The difficulty with this site is that it is greasy and polar at the same time. The target is an HPt domain-containing protein from Gammaproteobacteria, and the surface to be covered is built from its helices. Nonpolar side chains (V22, I26, F29, V30, F34, I71) sit among glutamines (Q33, Q40, Q41, Q70) and acids (E25, E36, E67), with Y37 offering both an aromatic ring and a hydroxyl. A binder has to bury the first group without stranding the second.

Target: MANSAVTPTLDIQMLAHLEKTVGHEIIQFVIQQFLEYAPQQLQALQNSLKNSDLETLSQQAHQFKGESLQIGANQLGSLCDQLENFAEAGQLEAASAHLVKLEPEILRLKAALSQVNNDD

The binder is a 91-residue minibinder that meets this surface with its helices 2 and 3.

Starting design: MSIKEIKEELEEYLKKMEEIEDKVPPSNRTIVRTVKFVFYFIKFDLRVAEESGATEEELEKIRRKLDFVLNFVKKFLKEYEEEEKEKEKKK

The two are predicted to dock like this:
């Protein structure tokens, strides 16, 4: 139930705190790696779904969730969590309908991360 | 440069990070965990390279990512070791 409380695309405070802890160079590297791999992660999810391989889909969704949450991408993490749940429940059609939400969210995340870099 | 060589160096330093993770202060522990996460991104690259075959250019890109992280890791480990020596001198 999250219709009245929208999960933010990016937890800017969490990301800023992480940057102070690990340093600017490492955070920029993590962000760059995440954005570079996001299309590949999406493609892997799409391939697993196409093959009806729900076990692999669940594992991939779980991993992408963890990667998303590491940088404060809470909405993308939430979408990955829901996809993982559909896969574990064997709900192929629900997983398919849900997967289409990931690419728009990745694009929103990329824009949000670019805005944080520009404000520095 | 081979995938095996890249994996071996990555695993060497990942093990070093794991060995000190519980020994460092909380703020440094966050650094260790973040570095480990970066190593897992690079391990993903290596898995894709093994499964689909990688050009020399793709392998060099992976090598450069590892080198960037290792440069940071080596400095971090050097500072950690120097701090441990200072603690020993004060005992």
């Amino acid at each position: 139930m999250a219709n009245s409380a929208v999960t933010p695309t990016l937890d800017i405070q969490m990301l800023a705190h992480l940057e102070k802890t690990v340093g600017h160079e490492i955070i920029q590297f993590v962000i760059q790696q995440f954005l570079e791999y996001a299309p590949q992660q999406l493609q892997a999810l799409q391939n697993s779904l196409k093959n009806s391989d729900l076990e692999t889909l669940s594992q991939q969704a779980h991993q992408f969730k963890g990667e998303s949450l590491q940088i404060g991408a809470n909405q993308l993490g939430s979408l990955c969590d829901q996809l993982e749940n559909f896969a574990e429940a064997g709900q192929l059609e629900a997983a398919s309908a849900h997967l289409v939400k990931l690419e728009p969210e990745i694009l929103r995340l990329k824009a949000a991360l670019s805005q944080v870099n520009n404000d520095d | 440069m081979s995938i095996k060589e890249i994996k071996e160096e990555l695993e060497e330093y990942l093990k070093k990070m794991e060995e000190i993770e519980d020994k460092v202060p909380p703020s440094n522990r966050t650094i260790v965990r973040t570095v480990k996460f970066v190593f897992y991104f690079i391990k993903f690259d290596l898995r894709v390279a093994e499964e689909s075959g990688a050009t020399e250019e793709e392998l060099e890109k992976i090598r450069r990512k590892l080198d960037f992280v290792l440069n940071f890791v080596k400095k971090f480990l050097k500072e950690y070791e120097e701090e441990e020596k200072e603690k020993e001198k004060k005992k």

Every structure and every outcome below is a model's prediction, so real binding experiments could turn out differently. Each mutant is compared with the working design, meaning the best one so far.

### I31M

For the I31M mutant, the predicted binding affinity holds steady, so the working design keeps I31. This binder residue is on helix 2, where the isoleucine touches target T21 and V22. The methionine keeps V22 but loses T21. Both side chains are nonpolar and similar in size, which probably explains why the replacement costs so little.

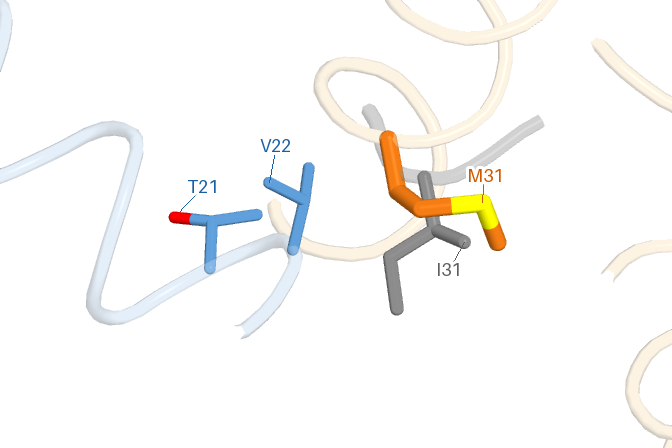
I31M on the binder, near target residues T21 and V22, with the old side chain in gray, the new one in orange and the target in blue. Here and below, any dashes link polar atoms that lie close in one sampled model; a bond that most other predictions lack is treated as absent in the text.

### V38Y

Predicted binding by the V38Y mutant trails that of the working design, and V38 stays. The valine, on helix 2, rests against target F29. With tyrosine there, the model no longer settles on a reliable placement for the residue, so there are no new contacts to interpret. One plausible reading is that the much larger side chain doesn't fit in the space the valine occupies.

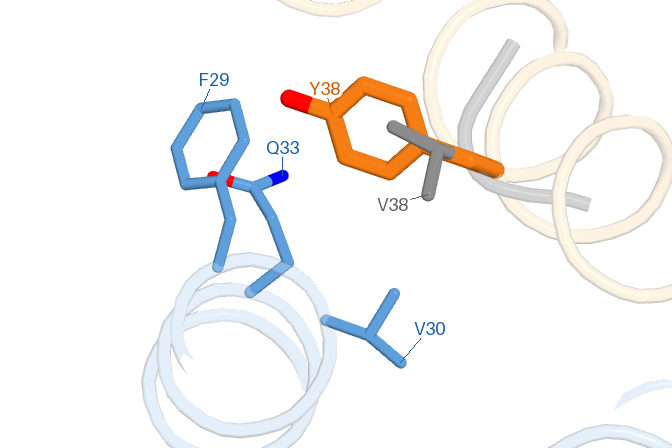
V38Y on the binder, with target residues F29, V30 and Q33.

### F41S

Under F41S, the interface with the target is predicted to become weaker, so F41 is retained. This helix 2 phenylalanine lies against target Q33 and Y37. The serine has no dependable modelled position, and those contacts can't be counted on. Serine is small and polar, so it likely can't replace the nonpolar surface that the ring buries here.

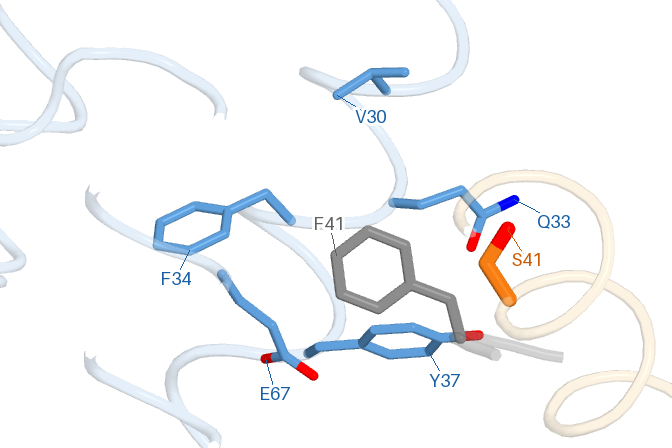
F41S on the binder, with target residues V30, Q33, F34, Y37 and E67.

### F37H

If F37H is made, binding to the target is likely to be comparable, according to the model, and the working design is unchanged. F37 sits on helix 2 against target G66, E67 and Q70. Histidine holds on to Q70 only. Its ring is still flat and aromatic but more polar, which may be acceptable beside a glutamate and a glutamine.

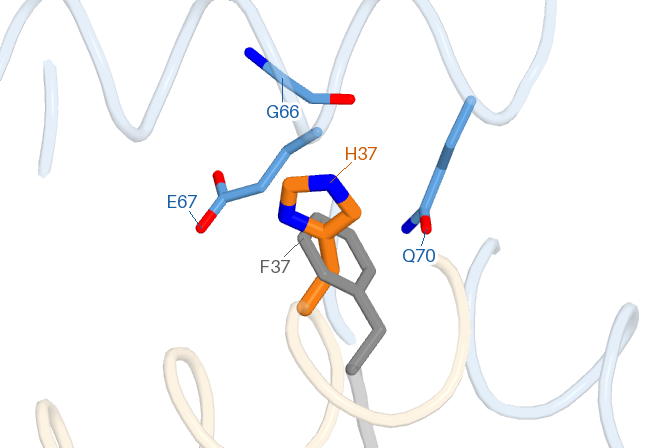
F37H on the binder, with target residues G66, E67 and Q70.

### T34V

Predicted engagement of the target by the T34V mutant persists unchanged, and T34 stays in the working design. The threonine, on helix 2, hydrogen-bonds to target Q70. Valine can't do that with its side chain, and it lies against target V22 instead. Elsewhere, binder F37 picks up target V30 and binder F44 picks up Q40. A lost polar contact and a gained nonpolar one may roughly cancel.

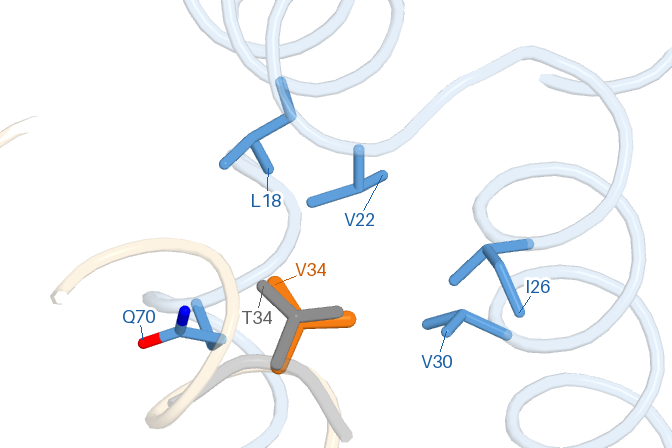
T34V on the binder, with target residues L18, V22, I26, V30 and Q70.

### V38A

With V38A in place, the target is predicted to be engaged far better than by the working design, so A38 is carried forward. This is the helix 2 position that tyrosine occupied earlier. The alanine still touches target F29, just as the valine does, and binder F44 gains a contact with target Q40. The contact list alone doesn't account for such a large gain. Together with the tyrosine result, it suggests that a small side chain suits this spot.

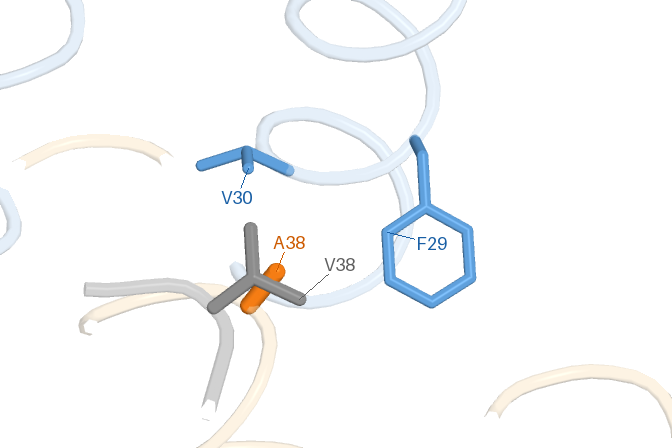
V38A on the binder, with target residues F29 and V30.

### F68V

For the F68V mutant, the predicted binding affinity declines, and F68 stays. This phenylalanine is on helix 3 and reaches target E25, I26 and F29. Valine keeps E25 and F29 but drops I26, and binder F37 loses its contact with target G66. Valine is smaller than phenylalanine, so it probably leaves part of this nonpolar patch uncovered.

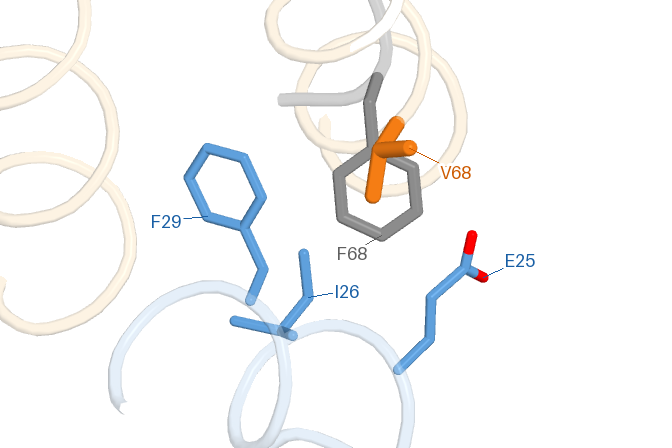
F68V on the binder, with target residues E25, I26 and F29.

### I31P

Predicted binding by the I31P mutant trails that of the working design, which keeps I31. The proline touches target T21 and V22, exactly the residues the isoleucine touches, so the contacts don't explain the loss. The likelier problem is the backbone: proline generally fits poorly within a helix, and position 31 is on helix 2. Methionine, which is compatible with a helix, is tolerated at the same position.

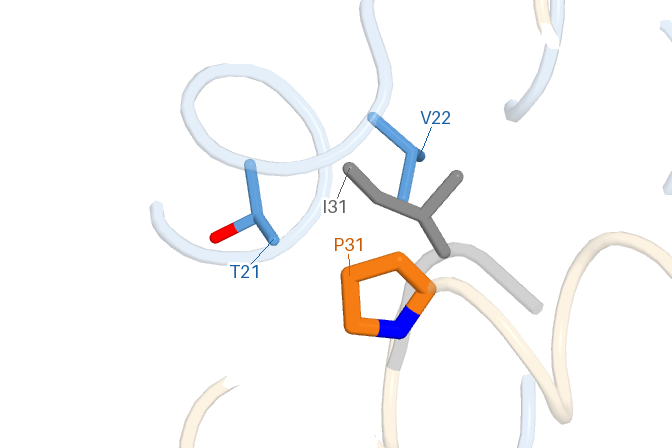
I31P on the binder, with target residues T21 and V22.

### D45F

Under D45F, the interface with the target is predicted to become stronger, and F45 joins A38 in the working design. The aspartate, on helix 2, makes only marginal contact with target Q33. The phenylalanine lies against Q33, E36 and Y37. There are changes elsewhere too: binder T30 gains target T21, and F37 swaps G66 for V30, while T34 loses its hydrogen bond to Q70. The replacement removes a negative charge close to target E36 and adds a broad aromatic surface, and either could contribute.

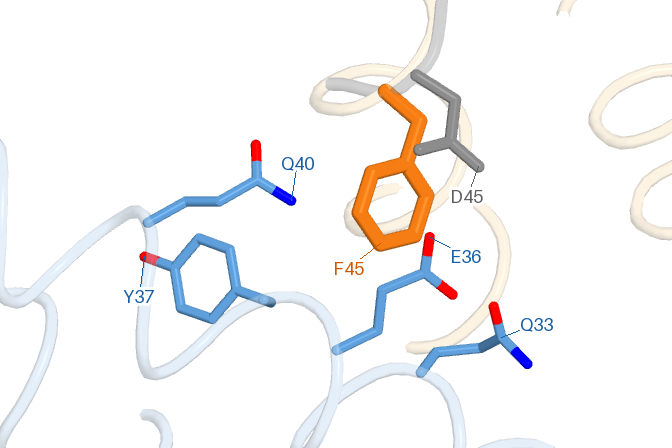
D45F on the binder, with target residues Q33, E36, Y37 and Q40.

### F41W

If F41W is made, binding to the target is likely to be poorer, the model says, so F41 stays. In the current working design, F41 touches target Q33, F34 and Y37. Tryptophan keeps all three and adds E67, yet binder F68 loses its contact with target I26. More contacts at one residue evidently don't guarantee a better prediction. The extra bulk may disturb the fit nearby.

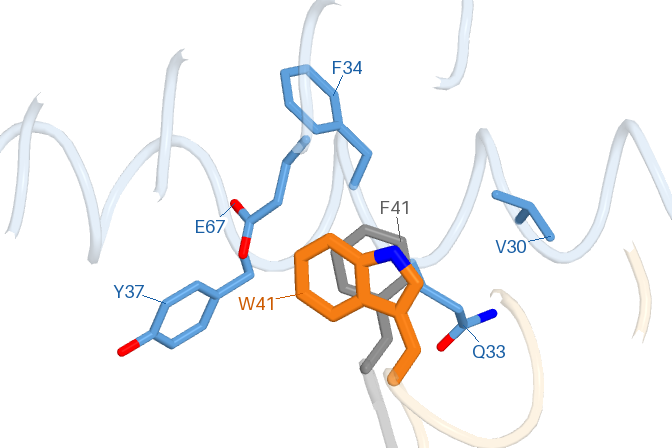
F41W on the binder, with target residues V30, Q33, F34, Y37 and E67.

### F37K

Predicted engagement of the target by the F37K mutant persists unchanged, and F37 is kept. The phenylalanine now touches target V30, E67, Q70 and I71. Lysine lies against Q70 alone, but its side chain also hydrogen-bonds to that residue's backbone. This polar contact may make up for the lost nonpolar ones. As with histidine, position 37 appears forgiving.

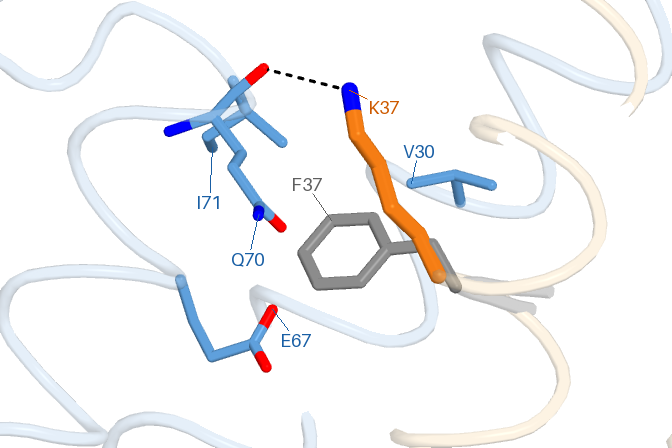
F37K on the binder, with target residues V30, E67, Q70 and I71.

### F68Y

With F68Y in place, the target is predicted to be engaged far worse than by the working design, which keeps F68. The phenylalanine covers target E25, I26 and F29, and the model can't place the tyrosine reliably. The two side chains differ only by a hydroxyl, so a likely culprit is that added polar group in a mostly nonpolar pocket. Without a trustworthy pose, that remains a guess.

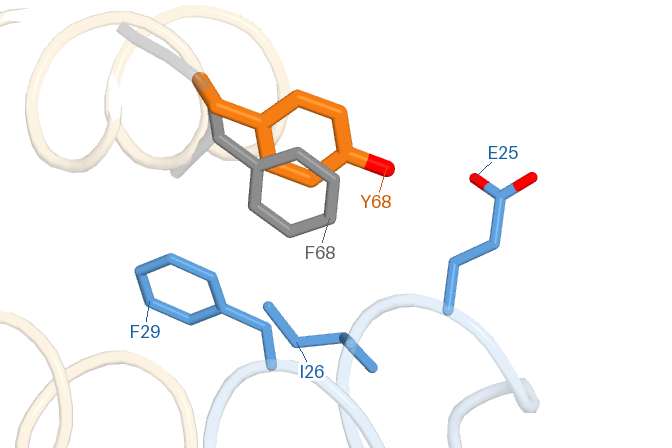
F68Y on the binder, laid onto the earlier design's pose, with target residues E25, I26 and F29.

### V69K

For the V69K mutant, the predicted binding affinity declines sharply, and V69 stays. This helix 3 valine rests against target F29. The lysine has no reliable modelled position. Putting a long, charged side chain where a compact nonpolar one meets an aromatic ring probably costs that contact and gives little back.

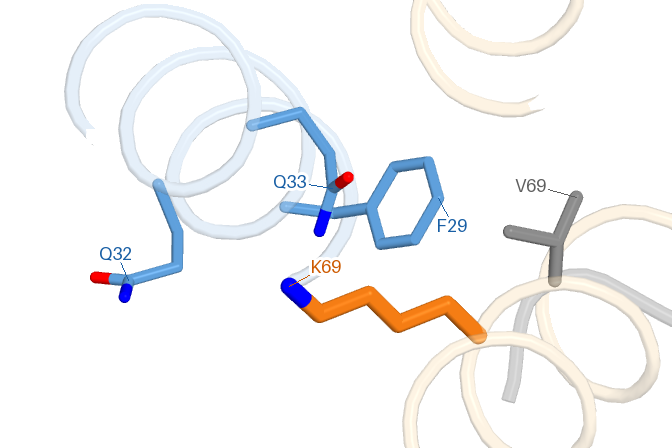
V69K on the binder, with target residues F29, Q32 and Q33.

### F45S

Predicted binding by the F45S mutant trails that of the working design by a wide margin, so F45 remains. The phenylalanine lies against target Q33, E36 and Y37, while the serine holds no lasting contact with the target. Binder T34 regains its hydrogen bond to Q70, but F37 loses V30. Serine carries no charge to repel E36, so the missing nonpolar surface is the likelier reason for the drop.

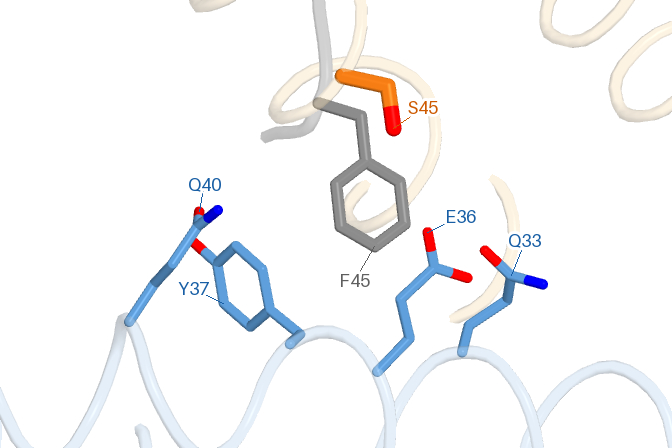
F45S on the binder, with target residues Q33, E36, Y37 and Q40.

### F72Y

Under F72Y, the interface with the target is predicted to become neither stronger nor weaker, and F72 stays. On helix 3, the phenylalanine touches target I26. Tyrosine keeps that contact, and its side chain adds a hydrogen bond to the backbone of V22. The hydroxyl seems to be accommodated here, though without a visible benefit.

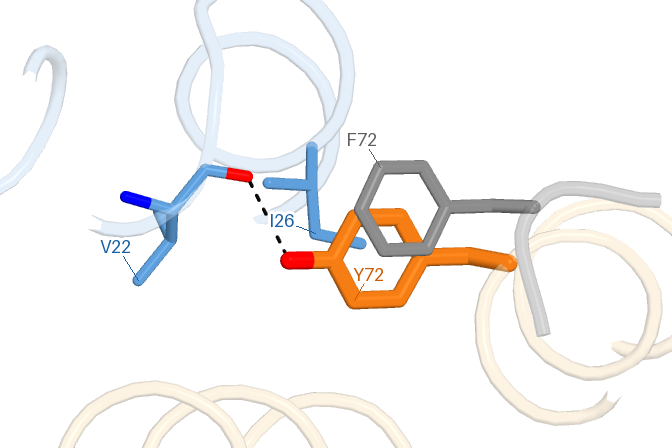
F72Y on the binder, with target residues V22 and I26.

### K65R

If K65R is made, binding to the target is likely to be comparable in the model's view, and K65 is kept. The lysine, on helix 3, touches target F29 and Q33, hydrogen-bonds to Q33 and forms a salt bridge with E36. Arginine reproduces every one of these. Contacts shift elsewhere, with some gained and some lost. Both side chains are long and positively charged, which fits the even result.

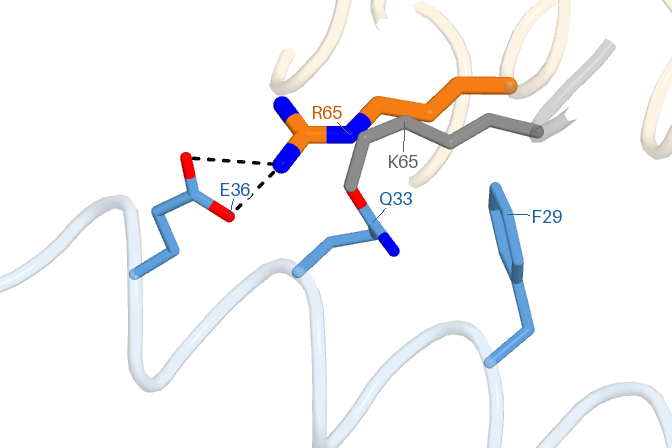
K65R on the binder, with target residues F29, Q33 and E36.

### F45I

Predicted engagement of the target by the F45I mutant wanes severely, so F45 stays once more. Isoleucine keeps target Y37 but loses Q33 and E36, while neighboring binder F44 trades Q40 for Q41. Isoleucine is nonpolar too, so greasiness alone doesn't seem to be enough. The broad, flat ring probably matters.

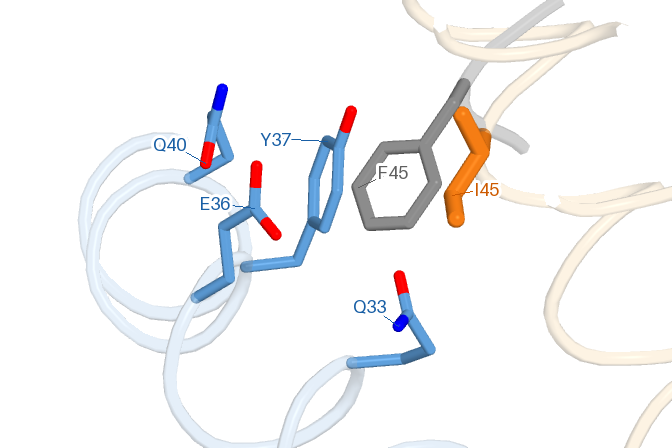
F45I on the binder, with target residues Q33, E36, Y37 and Q40.

### F41L

With F41L in place, the target is predicted to be engaged better than by the working design, and L41 is carried forward. Leucine touches the same target residues as the phenylalanine, Q33, F34 and Y37, and binder F45 gains Q40. A smaller nonpolar side chain may fit this spot more comfortably, in line with the weaker predictions for bulky tryptophan and polar serine.

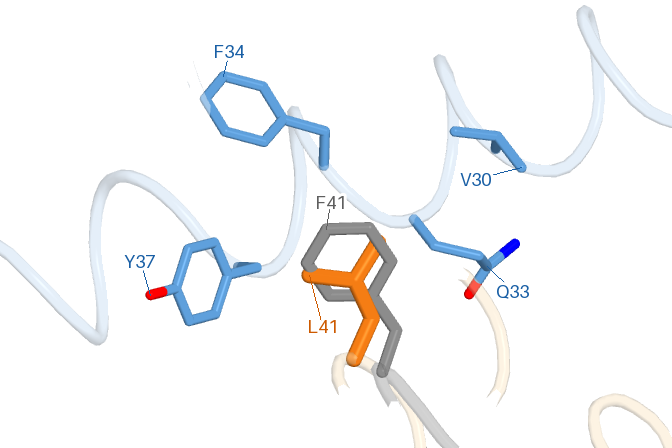
F41L on the binder, with target residues V30, Q33, F34 and Y37.

### Where it ends up

The best design overall carries V38A/D45F/F41L. It is predicted to bind far better than the start, and the model is confident in its interface.

Final design: MSIKEIKEELEEYLKKMEEIEDKVPPSNRTIVRTVKFAFYLIKFFLRVAEESGATEEELEKIRRKLDFVLNFVKKFLKEYEEEEKEKEKKK

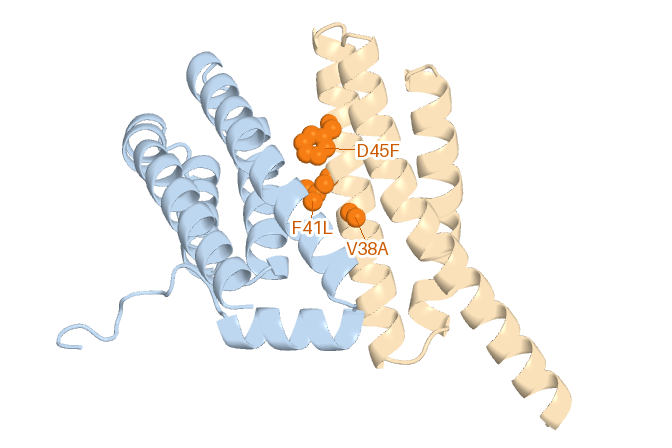
The whole final complex, with the target in pale blue, the binder in pale orange and the side chains that differ from the start as orange spheres.

### What this target wants from a binder

The predictions favor a nonpolar core with size matched position by position. On helix 3, F68 should stay phenylalanine to cover target E25, I26 and F29, since both the smaller valine and the more polar tyrosine lose out. V69 should stay nonpolar against F29, at least in preference to lysine. Position 72 accepts phenylalanine or tyrosine beside I26.

On helix 2, position 45 wants an aromatic ring over target Q33, E36 and Y37: aspartate, serine and isoleucine all do worse than phenylalanine. Position 41 favors leucine, with phenylalanine next, and serine and tryptophan trail. Position 38 favors alanine near F29 and does poorly with tyrosine.

Position 65 suits a long, positively charged side chain that can pair with target E36. Positions 34 and 37 are tolerant, so they are reasonable places to tune other properties. Position 31 takes isoleucine or methionine against V22, but not proline.

The things to avoid are bulk at 38 and 41, lost nonpolar surface at 41, 45 and 68, a lysine at 69, and proline within helix 2. Counting contacts is not enough, because the tryptophan at 41 gains one and is still predicted to bind less well.